# Designing a minibinder against an Arm DNA-binding domain

Let's begin with a tryptophan, a broad aromatic side chain on a strand of our target, an Arm DNA-binding domain-containing protein from Neisseriales.

Here is the target: MPLTKLEVDKAKPKDDGKIAKIADGLGLSLWVMPNGAKYWRFKYRWAEKEKSLALGVYPEVSLKAARTKRDEARRILSSGTDPSLQRQNDKLARKMAEKKQL

And here is our 78-residue starting minibinder: EEDEINELKDEIAVMMEYLRDMIQQMQQNQNQGDGQGQDGTGDVDEEQRRIIRKVWRRIRRNRRKLRRYLRRLRRRRR

Co-folded model of the target and the binder:
Amino acid sequence: MPLTKLEVDKAKPKDDGKIAKIADGLGLSLWVMPNGAKYWRFKYRWAEKEKSLALGVYPEVSLKAARTKRDEARRILSSGTDPSLQRQNDKLARKMAEKKQL
Amino acid sequence: EEDEINELKDEIAVMMEYLRDMIQQMQQNQNQGDGQGQDGTGDVDEEQRRIIRKVWRRIRRNRRKLRRYLRRLRRRRR
């Protein structure tokens, strides 16, 4: 079942150091870290392997924003590109452009 | 079986990244907090260190579990 904002707000960390994983749907999950931090993760398959992609931190990234980011990542995936690799390449290209400016 | 191995590897990777960020935040706070922190800040730092140790132990357990699982797949029996 999809998450509600109330369920996201009330999600609690585990005491044993494990990540509490709560699914929203279509690959999106809320991961509650041992210190209470709440991360958005998108789980998908690439080259027949499971991968995941960080979509941000709640409440900075809202449930609605996380769903939007998940949907964008799904579009990138369906176009034949690894969303994780595209993010890395965009970062690297930005760094290379900055260095060339000198 | 293969999905379980991949899931465990992913969890280990995320926990390592999380731990690295926590340690960096603690190092940054220590560099900035030399003139502060008598009013109970030490209790918060100790709780953070306790959480970091707990996460380290979980990572080590997950790595041992991964090794045991892989060994079981390659186990020889007669």

Every structure and binding change here is computed by a model, and none is measured. Each round tries substitutions on the best design so far, which we'll call the baseline.

## The target's loops

Round 1: swap in E11D, G40A, Q48D and K54M, and the design ends up a weaker predicted binder. Neither version can be placed reliably on the target, so contacts cannot tell us why. We keep the starting design.

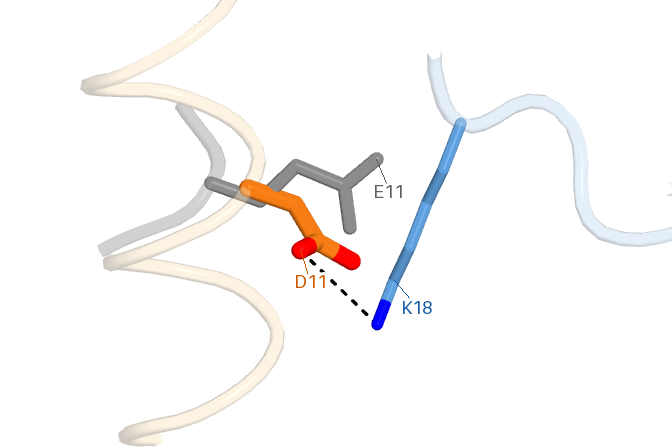
E11D near target Lys18, with the old binder laid onto the new pose; the old side chain is gray, the new one orange and target residues blue. Throughout, dashed lines are the polar contacts of just the one model drawn; a bond that most other predictions lack is treated as absent in the text.

In round 2, the model says M15Y and R58Q strengthen the interface. The binder now settles into a definite position. Its Tyr15 hydrogen-bonds to the backbone of target Gly17 and Ile19 and leans on Ile19, while its Gln58 bonds to the backbone of target Asp16. Holding one loop from both helices plausibly anchors the binder. This becomes the baseline.

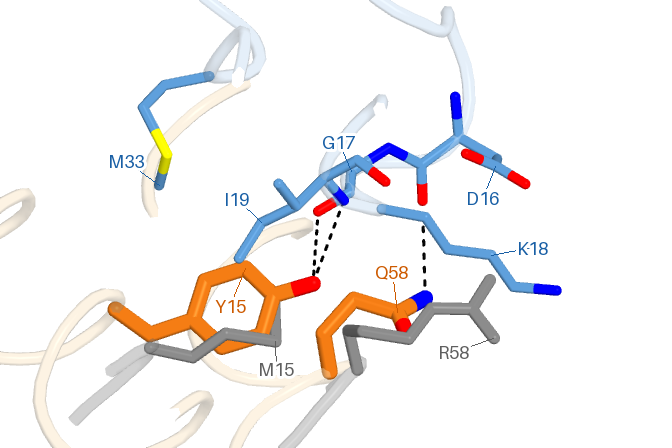
M15Y and R58Q beside target Asp16, Gly17, Lys18 and Ile19.

For round 3, the model suggests that N6S and Y18H leave affinity higher than before. Binder Asn6 only grazed the target, whereas Ser6 hydrogen-bonds to the backbone of target Glu50. Binder His18 gives up tyrosine's contact with target Pro34, but still bonds to Asn35 and adds a bond to Tyr39. Either change could be responsible, and we carry both forward.

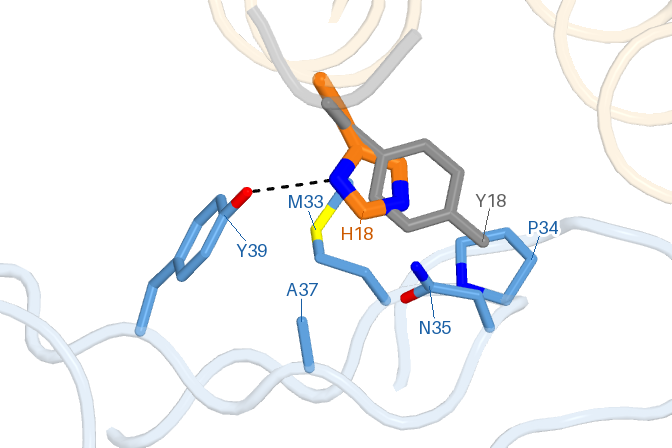
Y18H among target Met33, Pro34, Asn35 and Tyr39.

Introduced in round 4, S6R and Q58F are a large setback for predicted binding. The model can no longer place the binder reliably. Both replaced residues bonded to target backbone; phenylalanine's side chain cannot do that, and arginine may be too long for serine's place. The baseline stands.

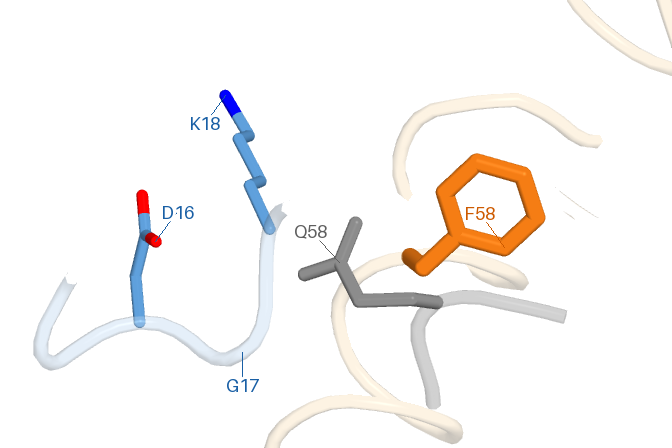
Q58F, laid onto the earlier design's pose, beside target Asp16, Gly17 and Lys18.

Round 5 swaps in H18F, M22L, I51R and K54L, and predicted binding ends up weaker. Binder Phe18 lies against target Met33, Pro34 and Asn35, without histidine's hydrogen bonds. Binder positions 51 and 55 both let go of target Pro34, position 22 leaves Asn35, and position 54 loses its bond to the Asp15 backbone. The second helix may be loosening. We keep none of these.

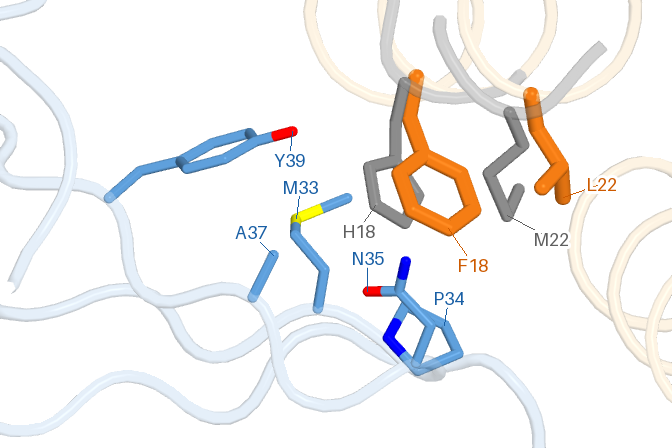
H18F and M22L near target Met33, Pro34 and Asn35.

## Where strands and loops meet

In round 6, the model says D10S and Y15T greatly weaken the interface. No dependable placement remains. Binder Asp10 had formed a salt bridge with target Arg41, and binder Tyr15 had reached the target's Gly17 loop. Serine lacks the charge and threonine the reach, so either loss could matter. We discard both.

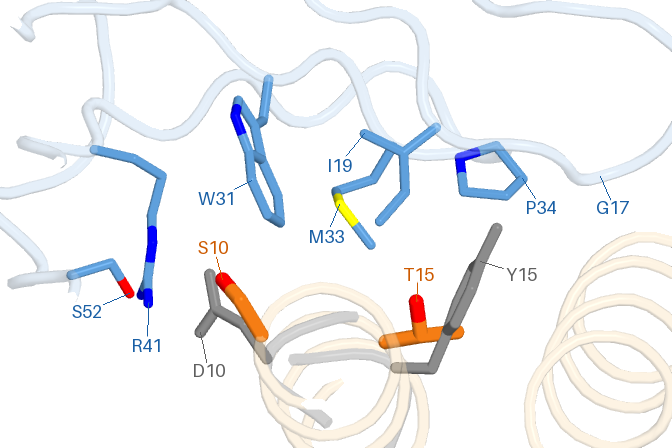
D10S and Y15T, laid onto the earlier design's pose, with target Gly17, Ile19, Arg41 and Ser52.

For round 7, the model suggests that D10P and M22R leave affinity far lower. Again the binder's position becomes uncertain. Proline removes the charge facing target Arg41 and tends to break helices, a likely explanation, though binder Arg22 may contribute. The baseline stays.

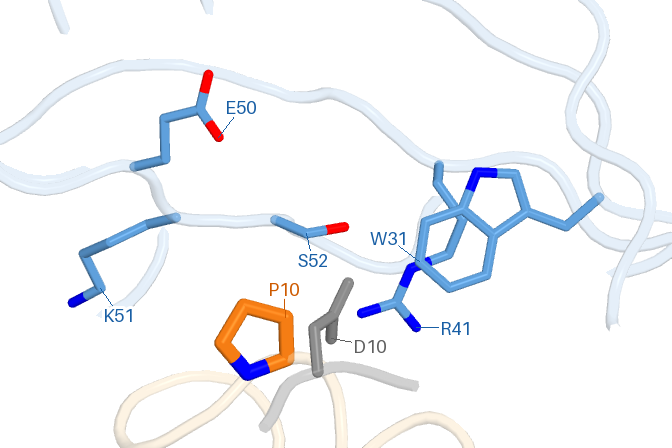
D10P near target Trp31, Arg41 and Ser52.

Introduced in round 8, H18F and K54M improve predicted binding. Binder Phe18 trades hydrogen bonds for a nonpolar face against target Met33, Pro34 and Asn35. Binder Met54 rests on target Asp16 and Gly17, replacing lysine's bond to the Asp15 backbone. Each substitution appeared earlier in a losing combination, so a group's result does not judge every member. Both join the baseline.

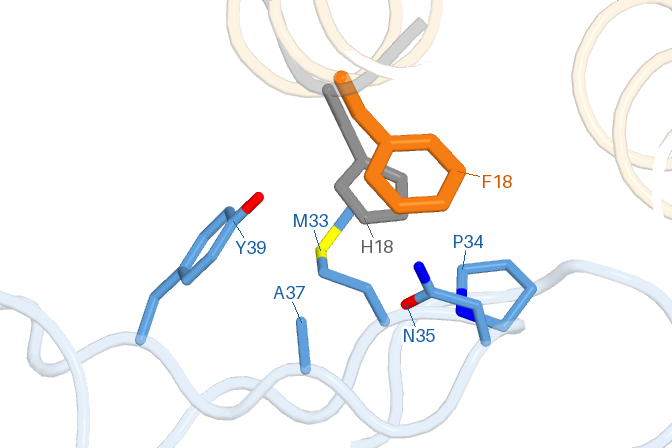
H18F beside target Met33, Pro34, Asn35 and Tyr39.

Round 9: swap in D10E, E17M, D43A and E46A, and we get a stronger predicted binder. Binder Glu10 keeps the salt bridge to target Arg41 and the hydrogen bond to Ser52 and, being a carbon longer, also lies against Trp31. Binder Met17 gains contact with target Tyr39. Binder positions 43 and 46 make no lasting target contact before or after, so the added packing is the likelier cause. We adopt all four.

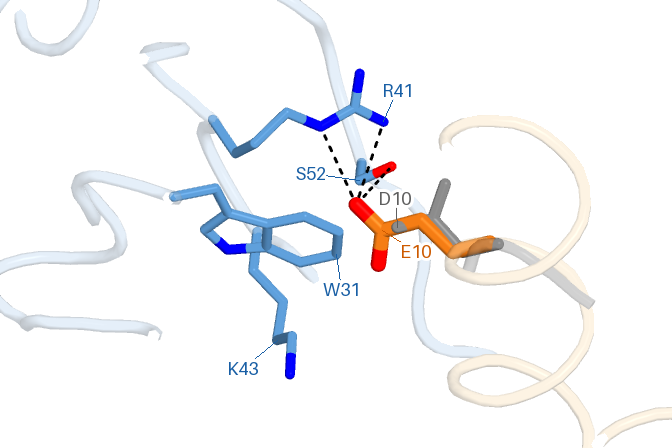
D10E with target Trp31, Arg41, Lys43 and Ser52.

## The charged face of the strands

In round 10, the model says E11R and I51F sharply weaken the interface. Binder Glu11 had touched target Trp31 and formed a salt bridge with Lys21; arginine instead puts a positive charge beside that lysine. Binder Phe51 keeps isoleucine's partners, so charge reversal is the main suspect. We keep the baseline.

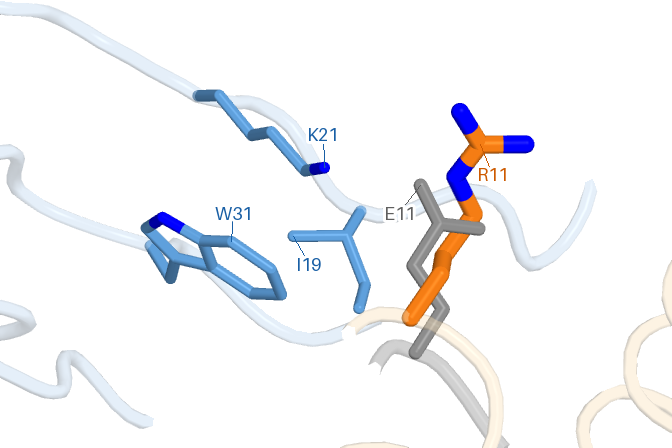
E11R near target Ile19, Lys21 and Trp31.

For round 11, the model suggests that D3Y and F18Y leave affinity much lower. Binder Tyr3 loses aspartate's salt bridge to target Arg45, and binder Ser6 slips off target Glu50. Binder Tyr18 keeps the ring contacts and adds hydrogen bonding to target Asn35, which points suspicion toward position 3. Neither substitution is kept.

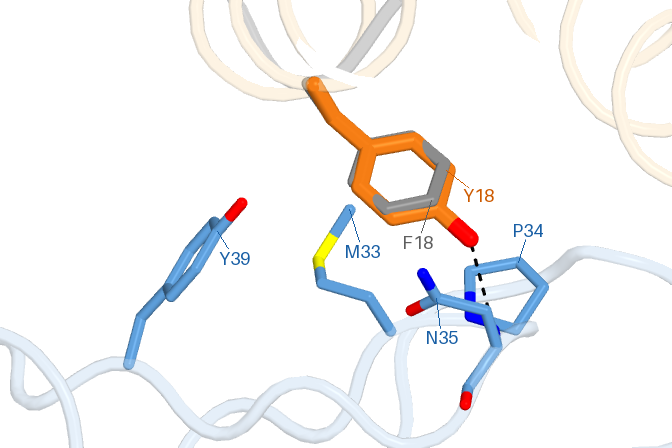
F18Y beside target Met33, Pro34, Asn35 and Tyr39.

Introduced in round 12, E7M and R50Q are a setback for modelled binding. Binder Met7 contacts target Lys43 and Glu50, escaping repulsion from Glu50 but giving up a salt bridge to Lys21. Binder Glu10 and Tyr15 also lose target Trp31 and Met33, respectively. Since binder Arg50 only brushed the target, the lost bridge probably matters more. The baseline holds.

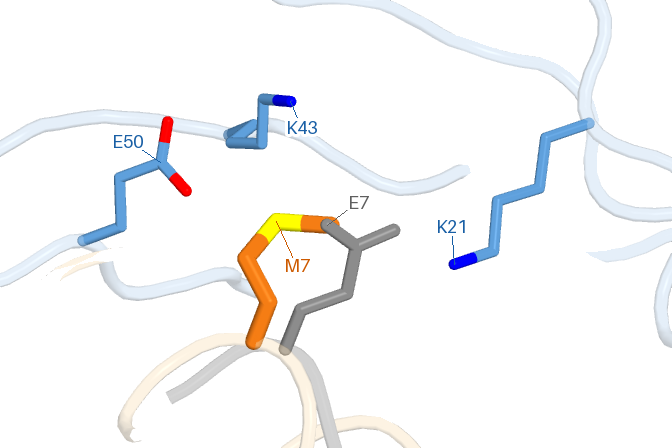
E7M among target Lys21, Lys43 and Glu50.

Round 13 swaps in D3Y and V14N, and predicted binding ends up far weaker. The bridge to target Arg45 goes again. Binder Val14 had nestled among target Trp31, Met33 and Tyr39; asparagine retains only Trp31, and its polar amide probably suits this greasy patch poorly. We reject the pair.

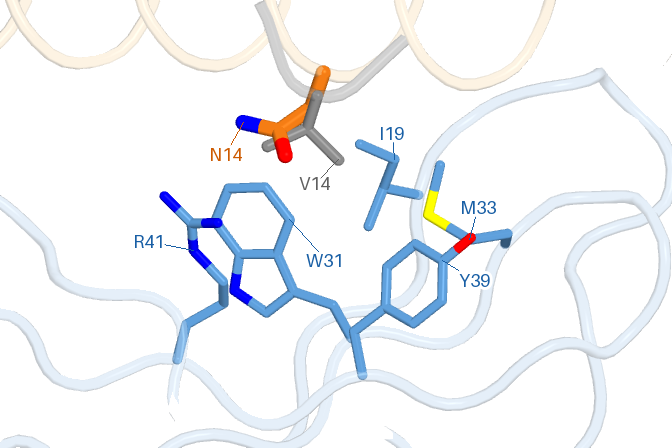
V14N among target Trp31, Met33 and Tyr39.

In round 14, the model says D3R, E7L, E10Q and I51V severely weaken the interface. The salt bridges to target Arg45, Lys21 and Arg41 from those acids disappear. Binder Gln10 finds hydrogen bonds to target backbone, apparently too little compensation, and the smaller binder Val51 scarcely reaches target Pro34 and Asn35. Nothing carries forward.

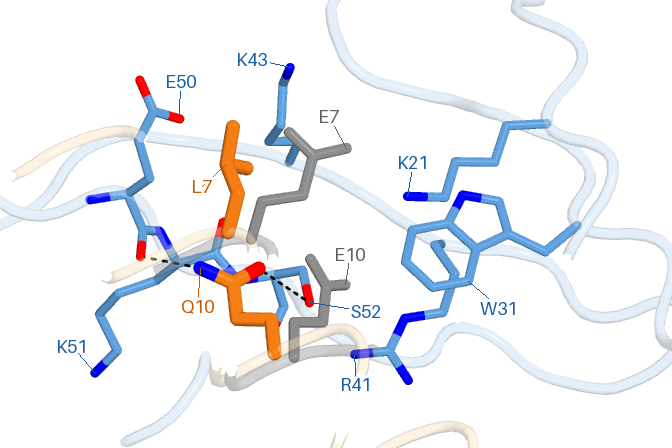
E7L and E10Q near target Lys21, Trp31, Arg41, Glu50 and Ser52.

## Around target Lys18 and Pro34

For round 15, the model suggests that Q58R and R61I leave affinity about where it was. Binder Ile61 removes a positive charge near target Lys18, but binder Arg58 puts one back and loses the bond to target Asp16's backbone. The effects may cancel, and the baseline is unchanged.

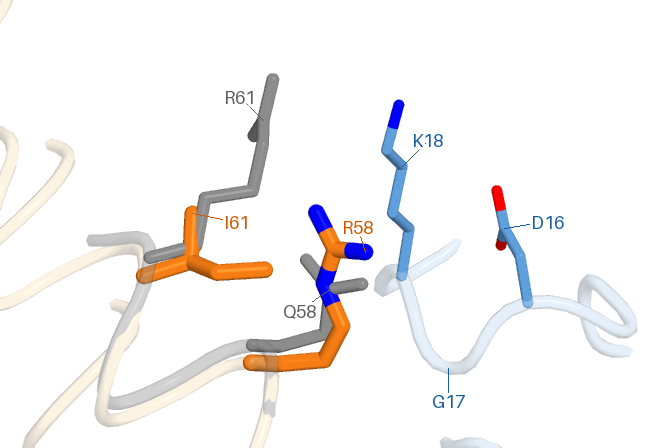
Q58R and R61I beside target Asp16, Gly17 and Lys18.

Introduced in round 16, F18W and V55E are a major setback for predicted binding. The binder's placement becomes unreliable. Both original side chains rested on target Pro34, where tryptophan may be too bulky and glutamate too polar. We drop both.

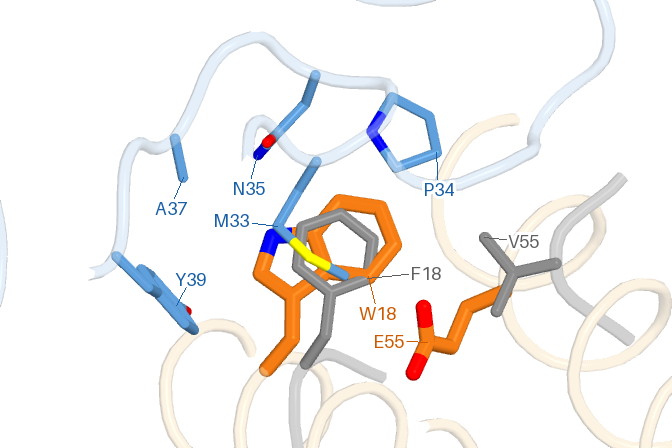
F18W and V55E near target Met33, Pro34 and Asn35.

Round 17: swap in Y15R and F18L, and the design ends up a weaker predicted binder. Binder Arg15 still bonds to target Gly17, but loses the Ile19 backbone bond and the Met33 contact. Binder Leu18 reaches only target Met33. The aromatic rings seem to cover this surface better, and we retain them.

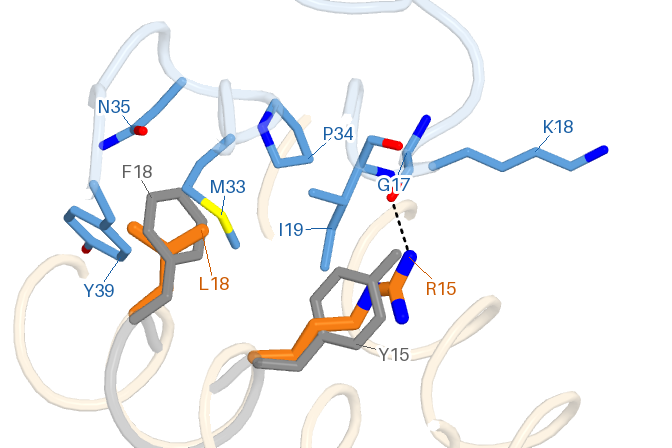
Y15R and F18L with target Gly17, Ile19, Met33, Pro34 and Asn35.

## The whole interface

The best design comes from round 9. It carries N6S, D10E, M15Y, E17M, Y18F, D43A, E46A, K54M and R58Q, and is predicted to bind far better than the start, with a confidently modelled interface.

Here is its sequence: EEDEISELKEEIAVYMMFLRDMIQQMQQNQNQGDGQGQDGTGAVDAEQRRIIRMVWRQIRRNRRKLRRYLRRLRRRRR

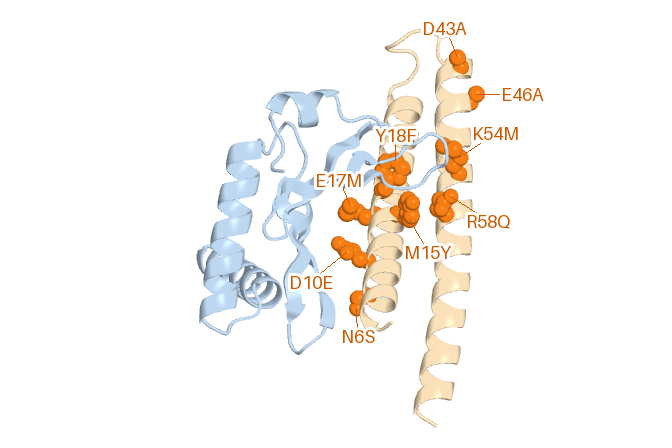
The final complex, with the target pale blue, the binder pale orange and side chains that differ from the start as orange spheres.

So what does this target want? Substitutions always came in groups, so individual roles are inferences. The predictions favor acids along the binder's first helix: Asp3 facing target Arg45, Glu7 and Glu11 facing Lys21, and Glu10 facing Arg41 while reaching Trp31.

Beside these, they favor nonpolar binder side chains: Val14 on the target's Trp31, Met33 and Tyr39 patch, Met17 on Tyr39, and Phe18, Ile51 and Val55 around Pro34. For the target's Asp16 to Ile19 loop, they favor backbone hydrogen bonds from binder Tyr15 and Gln58, with Met54 alongside. A small serine appears to suit binder position 6.

They argue against neutralizing or reversing those acids, putting proline in the first helix, making binder positions 14 or 55 polar, or giving up the tyrosine at 15.